Fitting a nanobody to an SCP2 domain

How does a protein grip a surface of flexible, oily side chains and exposed backbone? Methionine, leucine and phenylalanine offer few directional bonds, while backbone groups demand precisely placed partners. That is the problem at this site on an SCP2 domain-containing protein from Motiliproteus.

Target: MSQIRALFENLESRFKPSASTDLTAVFQYQLKEGEHFHFDINNGQCTLGEGIHESPSVTMKMKFDTLKKLSNGELDGMKALMFGKLKVSGDMMLASRLPHLFPLKR

Starting nanobody: QVQLVESGGGLVQAGGSLRLSCAASGSIKGVFLMGWYRQAPGKQREVVATSTSSGLTYYADSVKGRFTISRDNDKNTVDLQMNNLKPEDTADYYCRALILGANGLWEDYWGQGTQVTVSS

Computed backbone of the complex, before any changes:
């Protein structure tokens, strides 16, 4: 199991269903190391998928090190965006919900 | 379709100044982030200065006090005034913009780059 998959499984375990009420969206992650994952969120349910989804709602591109820092709170999303470590396409407002959907605590 | 066009690069002696300019054109409904990034040969690309539409500004420590970012939200332009240039500022400089297109989706755009060379 790769360190990258393990991090996404940890993120999945932190999913907060109450933060996803009435949300249907696919959050696509594309890592520069060549591994890609997505969360398919459907009204309180979250499914981790591997690869590139055919119709993502928002796509986030970054290096794995950046994802690690975002996931542990060492780097906030706005700073990652401004530093050029995070690239976003699609529905950017959905990306702003990620800290509520996957909070730092379990 | 959106295009970013950079200008203002060139050769300058240490201690000199240059002004880089970048214009975003095309079907643009909004621009959130504009900024300048640079990449020297054999190094990773790094942020130089960025500005959001709300006025949030960031400067890399290596350029604070020497470089000034400014943007014109009406014209969708961002400029970088570079003063007291040093040889270590030599790099390809890239404009970046996070833009809301006519399709209602945000996209991250990068220019083709402009070379800045600072000679001793």
């Amino acid at each position: 199991m790769s360190q990258i998959r393990a991090l996404f499984e940890n993120l999945e375990s932190r999913f907060k269903p109450s933060a996803s009420t009435d949300l249907t969206a696919v959050f696509q992650y594309q890592l520069k190391e060549g591994e890609h994952f997505h969360f398919d969120i459907n009204n309180g349910q979250c499914t981790l998928g591997e690869g590139i989804h055919e119709s993502p709602s928002v796509t986030m591109k970054m290096k794995f090190d950046t994802l690690k820092k975002l996931s542990n709170g060492e780097l906030d999303g706005m700073k990652a965006l401004m530093f050029g470590k995070l690239k976003v396409s699609g529905d950017m407002m959905l990306a702003s919900r990620l800290p509520h959907l996957f909070p730092l605590k379990r | 379709q959106v295009q970013l066009v950079e200008s203002g690069g060139g050769l300058v002696q240490a201690g000199g100044s240059l002004r880089l300019s970048c214009a975003a054109s095309g079907s643009i409904k909004g621009v959130f982030l504009m900024g300048w990034y640079r990449q020297a040969p054999g190094k990773q690309r790094e942020v130089v200065a960025t500005s959001t539409s709300s006025g949030l500004t960031y400067y890399a420590d290596s350029v604070k006090g020497r470089f000034t970012i400014s943007r014109d939200n009406d014209k969708n332009t961002v400029d970088l005034q570079m003063n007291n240039l040093k040889p270590e500022d030599t790099a390809d400089y890239y404009c970046r913009a996070l833009i809301l297109g006519a399709n209602g989706l945000w996209e991250d755009y990068w220019g083709q780059g402009t070379q800045v060379t600072v000679s001793s």

Every structure and binding effect here is predicted by computation, and none is measured in a laboratory. Numbering runs sequentially along each chain, without an antibody scheme. All mutations are in the nanobody, and each candidate is compared with the baseline, the best design so far.

In CDR2, Y58 rests against the target's F83. Does Y58A improve the fit? No, predicted binding worsens. Alanine still reaches F83, but probably covers less of it in this setting.

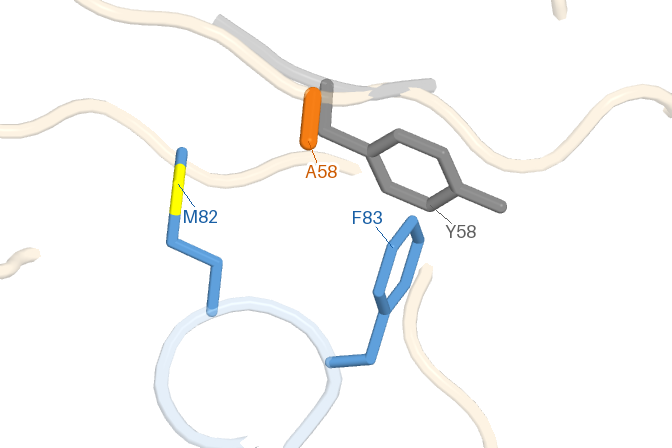
Y58A beside target M82 and F83, with the old side chain gray, the new one orange and target residues blue. Each close-up shows one of several predicted models, with close polar atoms joined by dashes; the description keeps to bonds found in a majority of the models.

D108, in CDR3, only grazes target L86, K87 and V88. Should D108S be avoided? Yes, predicted binding drops sharply, and no reliable complex emerges. Such light contact hardly explains this; the aspartate may complement K87's positive charge or shape its own loop.

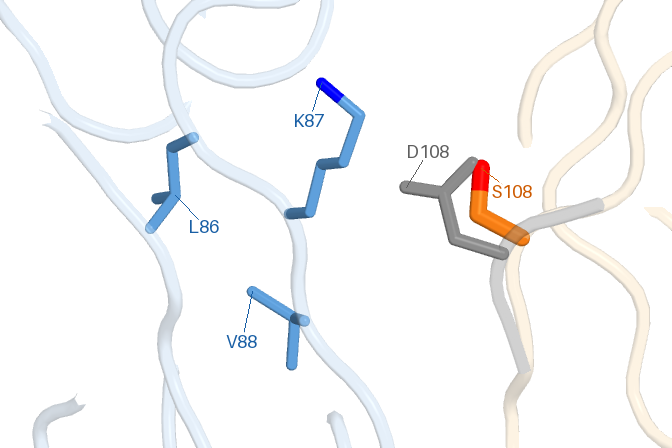
D108S beside target L86, K87 and V88.

CDR1's L33 touches target L81, CDR2's T52 touches M82, and CDR3's L98 touches L81 and M92. Is a candidate with L33N, T52H and L98I a stronger or weaker binder? Much weaker, by prediction, with no dependable placement. Adding polarity and reshaping a leucine may disturb the oily interface, but the effects cannot be separated.

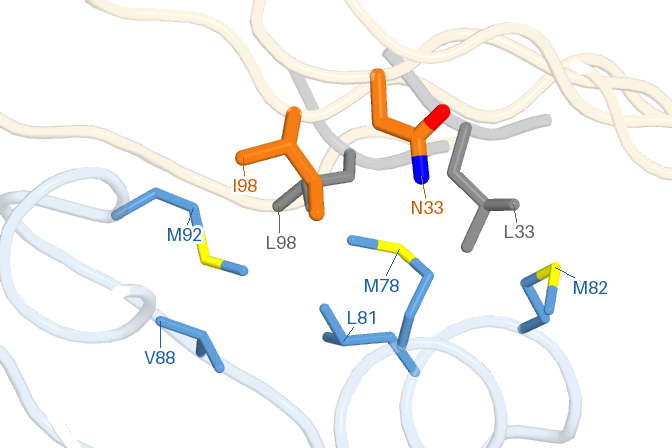
L98I and L33N near target M78, L81, M82, V88 and M92.

Which way does affinity move with T52I alone, at that contact with target M82? Upward, in the model. Isoleucine keeps the contact and threonine's branched shape while replacing the hydroxyl with hydrocarbon, which probably suits methionine better. T52I joins the baseline.

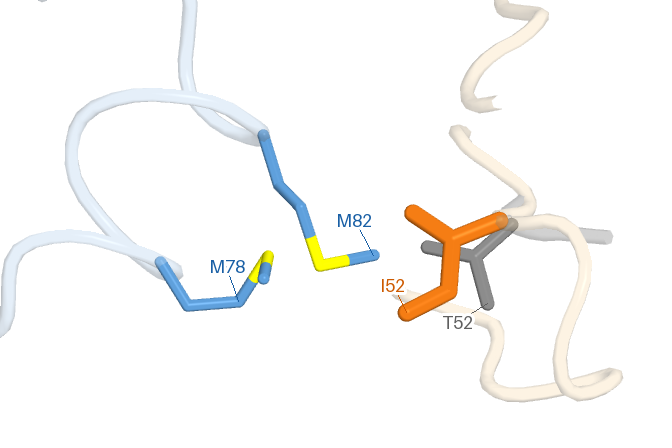
T52I beside target M78 and M82.

CDR3's W106 lies against target M92 and forms a backbone-to-backbone hydrogen bond with G90. Is binding lost with W106Y? No, it is predicted to hold about level. Tyrosine preserves both interactions, so its smaller ring seems sufficient. With no clear gain, the baseline keeps tryptophan.

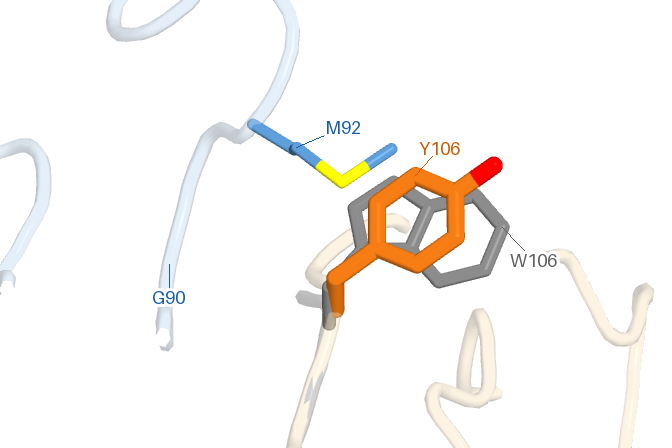
W106Y beside target G90 and M92.

Return to D108, at the fringe of target L86, K87 and V88. After D108Y, does binding go down? Yes, the prediction falls steeply and the complex becomes uncertain. Both a small and a large neutral replacement fare badly, suggesting that the carboxylate itself matters.

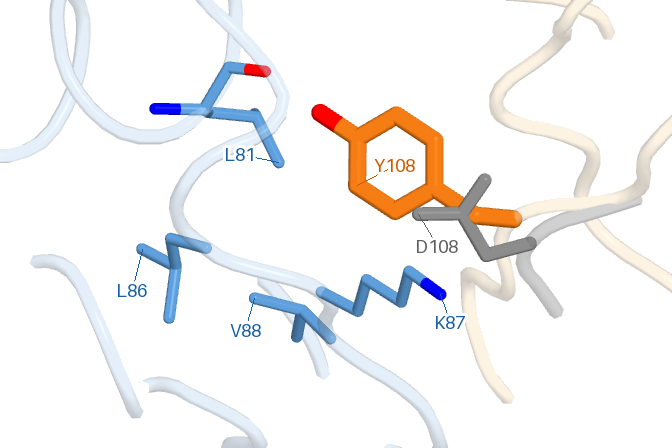
D108Y overlaid on the earlier design's pose, near target L81, L86, K87 and V88.

L98 meets target L81 and M92. Does L98F make the surfaces more complementary? No, computed binding is far worse, without a trustworthy binding geometry. Phenylalanine is also hydrophobic, so its bulk and rigid shape are the likelier difficulty.

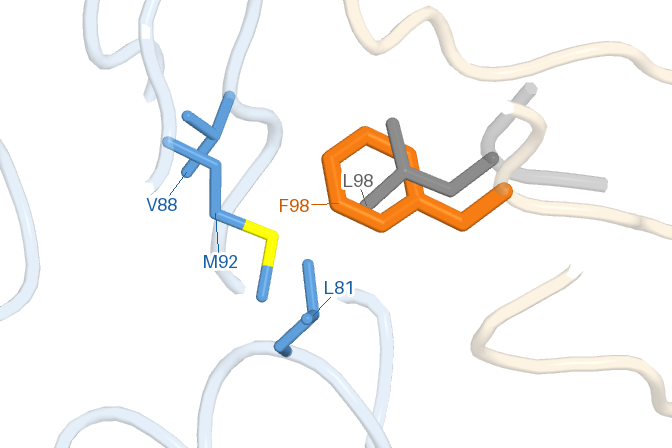
L98F among target L81, V88 and M92.

CDR2's T50 touches target M82, W106 engages G90 and M92, and CDR3's E107 brushes V88 and S89. Should the combination T50V, W106M and E107G be avoided? Yes, expected binding drops a long way. Valine and methionine retain the old contacts, but glycine loses S89, and the nanobody's F32 and L33 leave target L81. A looser CDR3 could contribute, though no mutation is isolated.

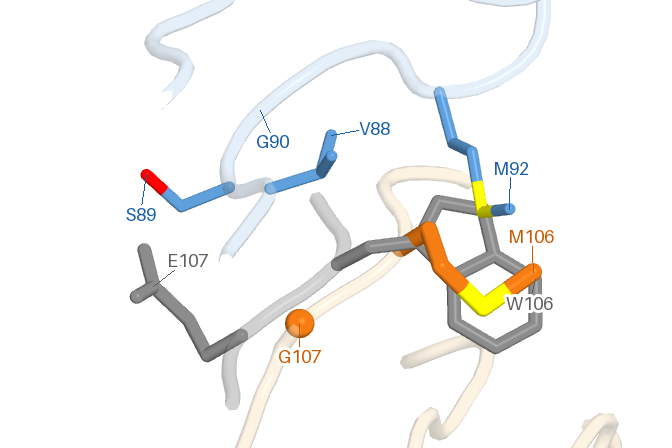
W106M and E107G near target V88, S89, G90 and M92.

I52 sits against target M82. Does I52F make a stronger or weaker binder? The prediction is far weaker, and offers no convincing complex. This position apparently welcomes hydrocarbon only in a compact form.

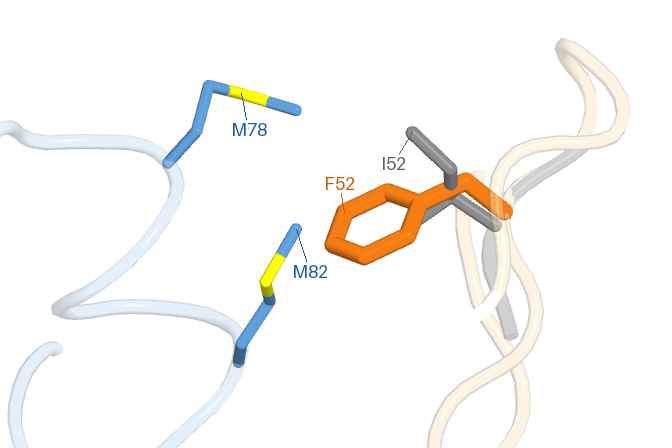
I52F beside target M78 and M82.

CDR2's L56 now skims target M82, L98 meets L81 and M92, and CDR3's L105 lies over G90. Where does affinity go with L56Q, L98T and L105F? Steeply downward, in the model, leaving the docking unresolved. Losing oily surface at L98 is plausible as a cause, but any of these mutations could be responsible.

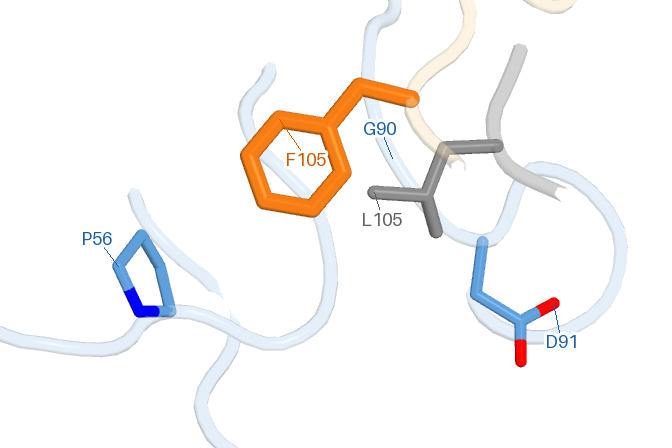
L105F near target P56, G90 and D91.

CDR3's R96 hydrogen-bonds to the backbone of target L81 and L86. Is binding lost with R96Q? No, predicted binding rises. Glutamine gives up those bonds and only brushes target K87, while the interface rearranges. Framework Y37 trades its bond to the M82 backbone for one to K87, T50 bonds to the M82 backbone, and Y58 reaches M82; F32 and L33 lose target L81. Removing a positive charge near K87 may help, as may the new bonds. R96Q enters the baseline.

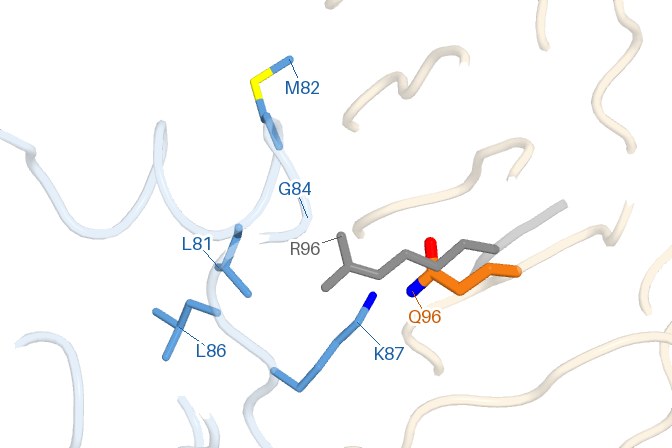
R96Q near target L81, M82, G84, L86 and K87.

L56 touches target M82, Y58 covers M82 and F83, and Q96 grazes K87. With L56I, Y58E and Q96R, does binding go down? Yes, it is predicted to decline. Arginine's backbone bonds return, along with the earlier Y37 bond and L81 contacts, while the newer Y37 and T50 bonds vanish. Isoleucine scarcely reaches M82, and glutamate puts a charge against M82 and F83. Each could carry a cost.

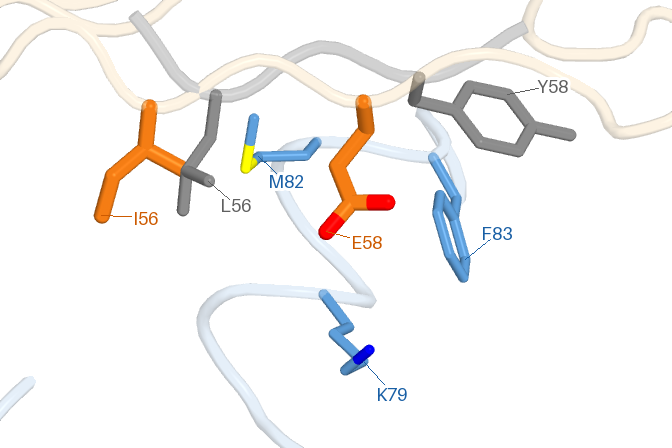
Y58E and L56I near target K79, M82 and F83.

CDR1's F32 contacts target M78 and M92, L33 now contacts M82, and W106 engages G90 and M92. Do F32Y, L33T and W106K improve the fit? No, modelled binding worsens greatly, and no credible arrangement appears. All add polarity or charge against methionines, a likely penalty that cannot be assigned to any one.

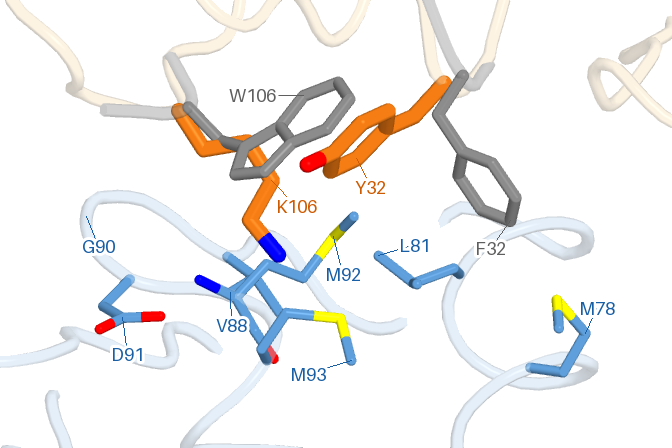
F32Y and W106K overlaid on the earlier design's pose, near target M78, L81, G90 and M92.

I52 still lies against target M82. Should the reversion I52T be avoided? Yes, predicted binding drops. Threonine maintains the contact, so the preference for isoleucine probably reflects its greater nonpolar surface, and it persists alongside Q96.

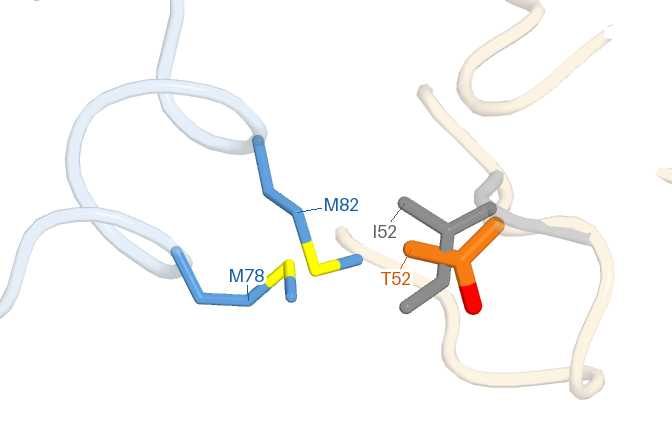
I52T beside target M78 and M82.

L56 also borders target M82. Is the L56R candidate stronger or weaker? Weaker, according to the calculation. Arginine still touches M82, and L33 regains target L81, but a charged group is presumably a poorer neighbor for methionine.

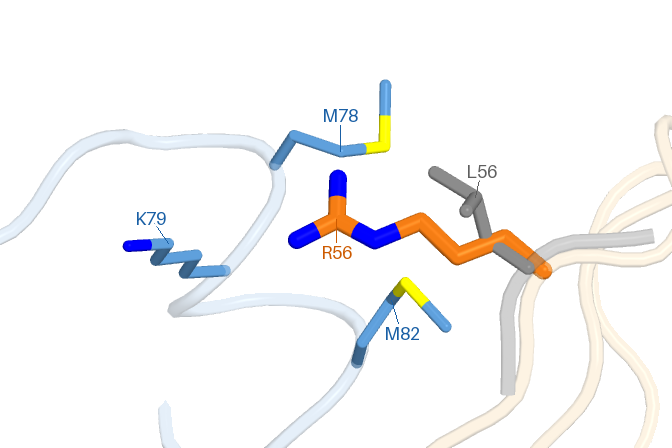
L56R near target M78, K79 and M82.

CDR1's V31 has no lasting contact with the target. Which way does V31I move affinity? Nowhere much; the prediction stays put. Isoleucine makes no steady contact either, which may be why, although L33 recovers target L81. The baseline keeps valine.

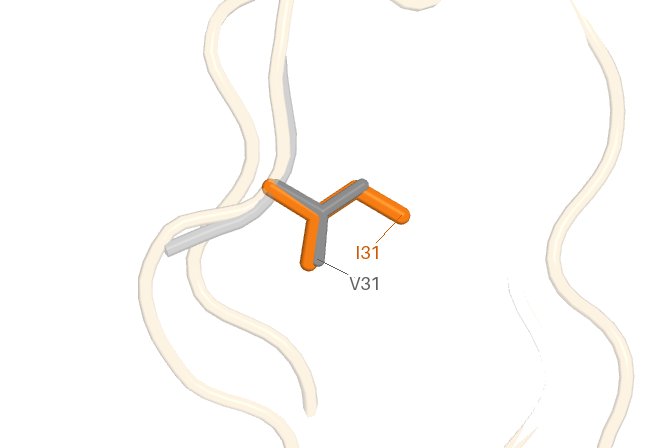
V31I, with no target residue close enough to be drawn.

Consider W106 again, bonded to target G90 and resting on M92. Is binding lost with W106F? Yes, predicted binding declines severely, and the placement becomes unreliable. Tyrosine is tolerated in the earlier baseline, so a polar group on the ring may matter, though the contacts reveal no partner for it.

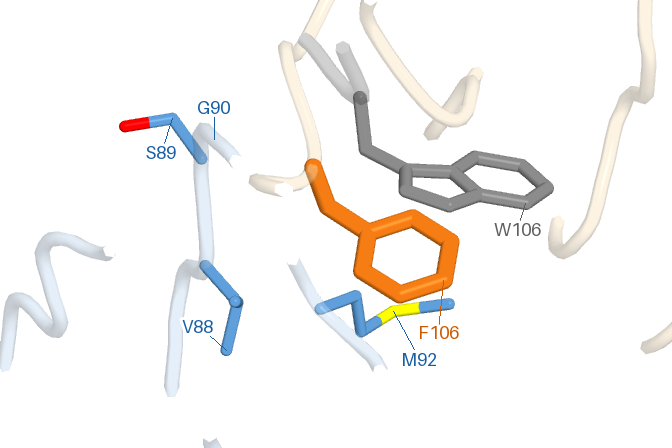
W106F overlaid on the earlier design's pose, near target V88, S89, G90 and M92.

Y58 covers target M82 and F83, CDR3's A102 has no steady target contact, and W106 engages G90 and M92. With Y58A, A102L and W106Y, does binding go down? No, it is predicted to go up. Alanine and tyrosine keep their predecessors' contacts, L102 gains none, and F32, L33 and L98 all pick up target L81. That closer fit may explain the gain. In earlier baselines Y58A alone is unfavorable and W106Y neutral, while A102L is never tried alone, so credit stays with the combination, which is carried forward.

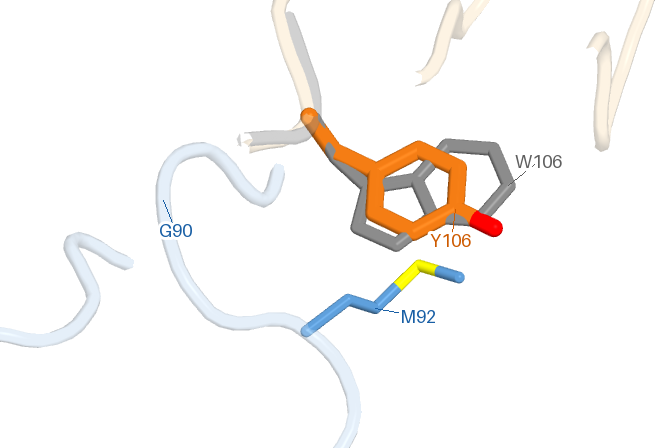
W106Y beside target G90 and M92.

This candidate is the best overall. It carries T52I, Y58A, R96Q, A102L and W106Y, has a confidently modelled interface, and is predicted to bind far better than the start.

Final nanobody: QVQLVESGGGLVQAGGSLRLSCAASGSIKGVFLMGWYRQAPGKQREVVATSISSGLTAYADSVKGRFTISRDNDKNTVDLQMNNLKPEDTADYYCQALILGLNGLYEDYWGQGTQVTVSS

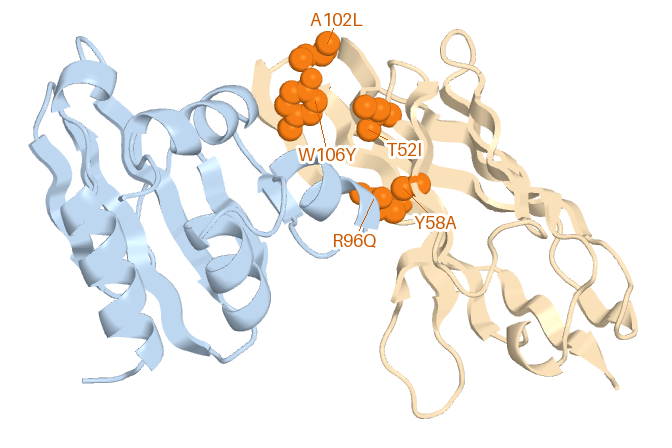
The whole final complex, with the target pale blue, the nanobody pale orange and side chains that differ from the start as orange spheres.

What, then, does this target want? The predictions favor hydrophobic side chains of the right size. The nanobody's F32, L33 and L98 gather around target L81 and the neighboring methionines, while I52 and L56 cover M82. Framework V47 and position 58 meet target F83, with alanine at 58 favored only in combination. Position 106 bonds through its backbone to target G90 and does best with tryptophan or tyrosine against M92.

At the polar edge, the predictions favor neutral glutamine at nanobody position 96, with Y37 bonding to target K87 and T50 to the M82 backbone, and they favor keeping D108 despite its slight contact. They argue against phenylalanine at nanobody positions 52, 98 and 106, and against added charge or polarity beside the target's methionines.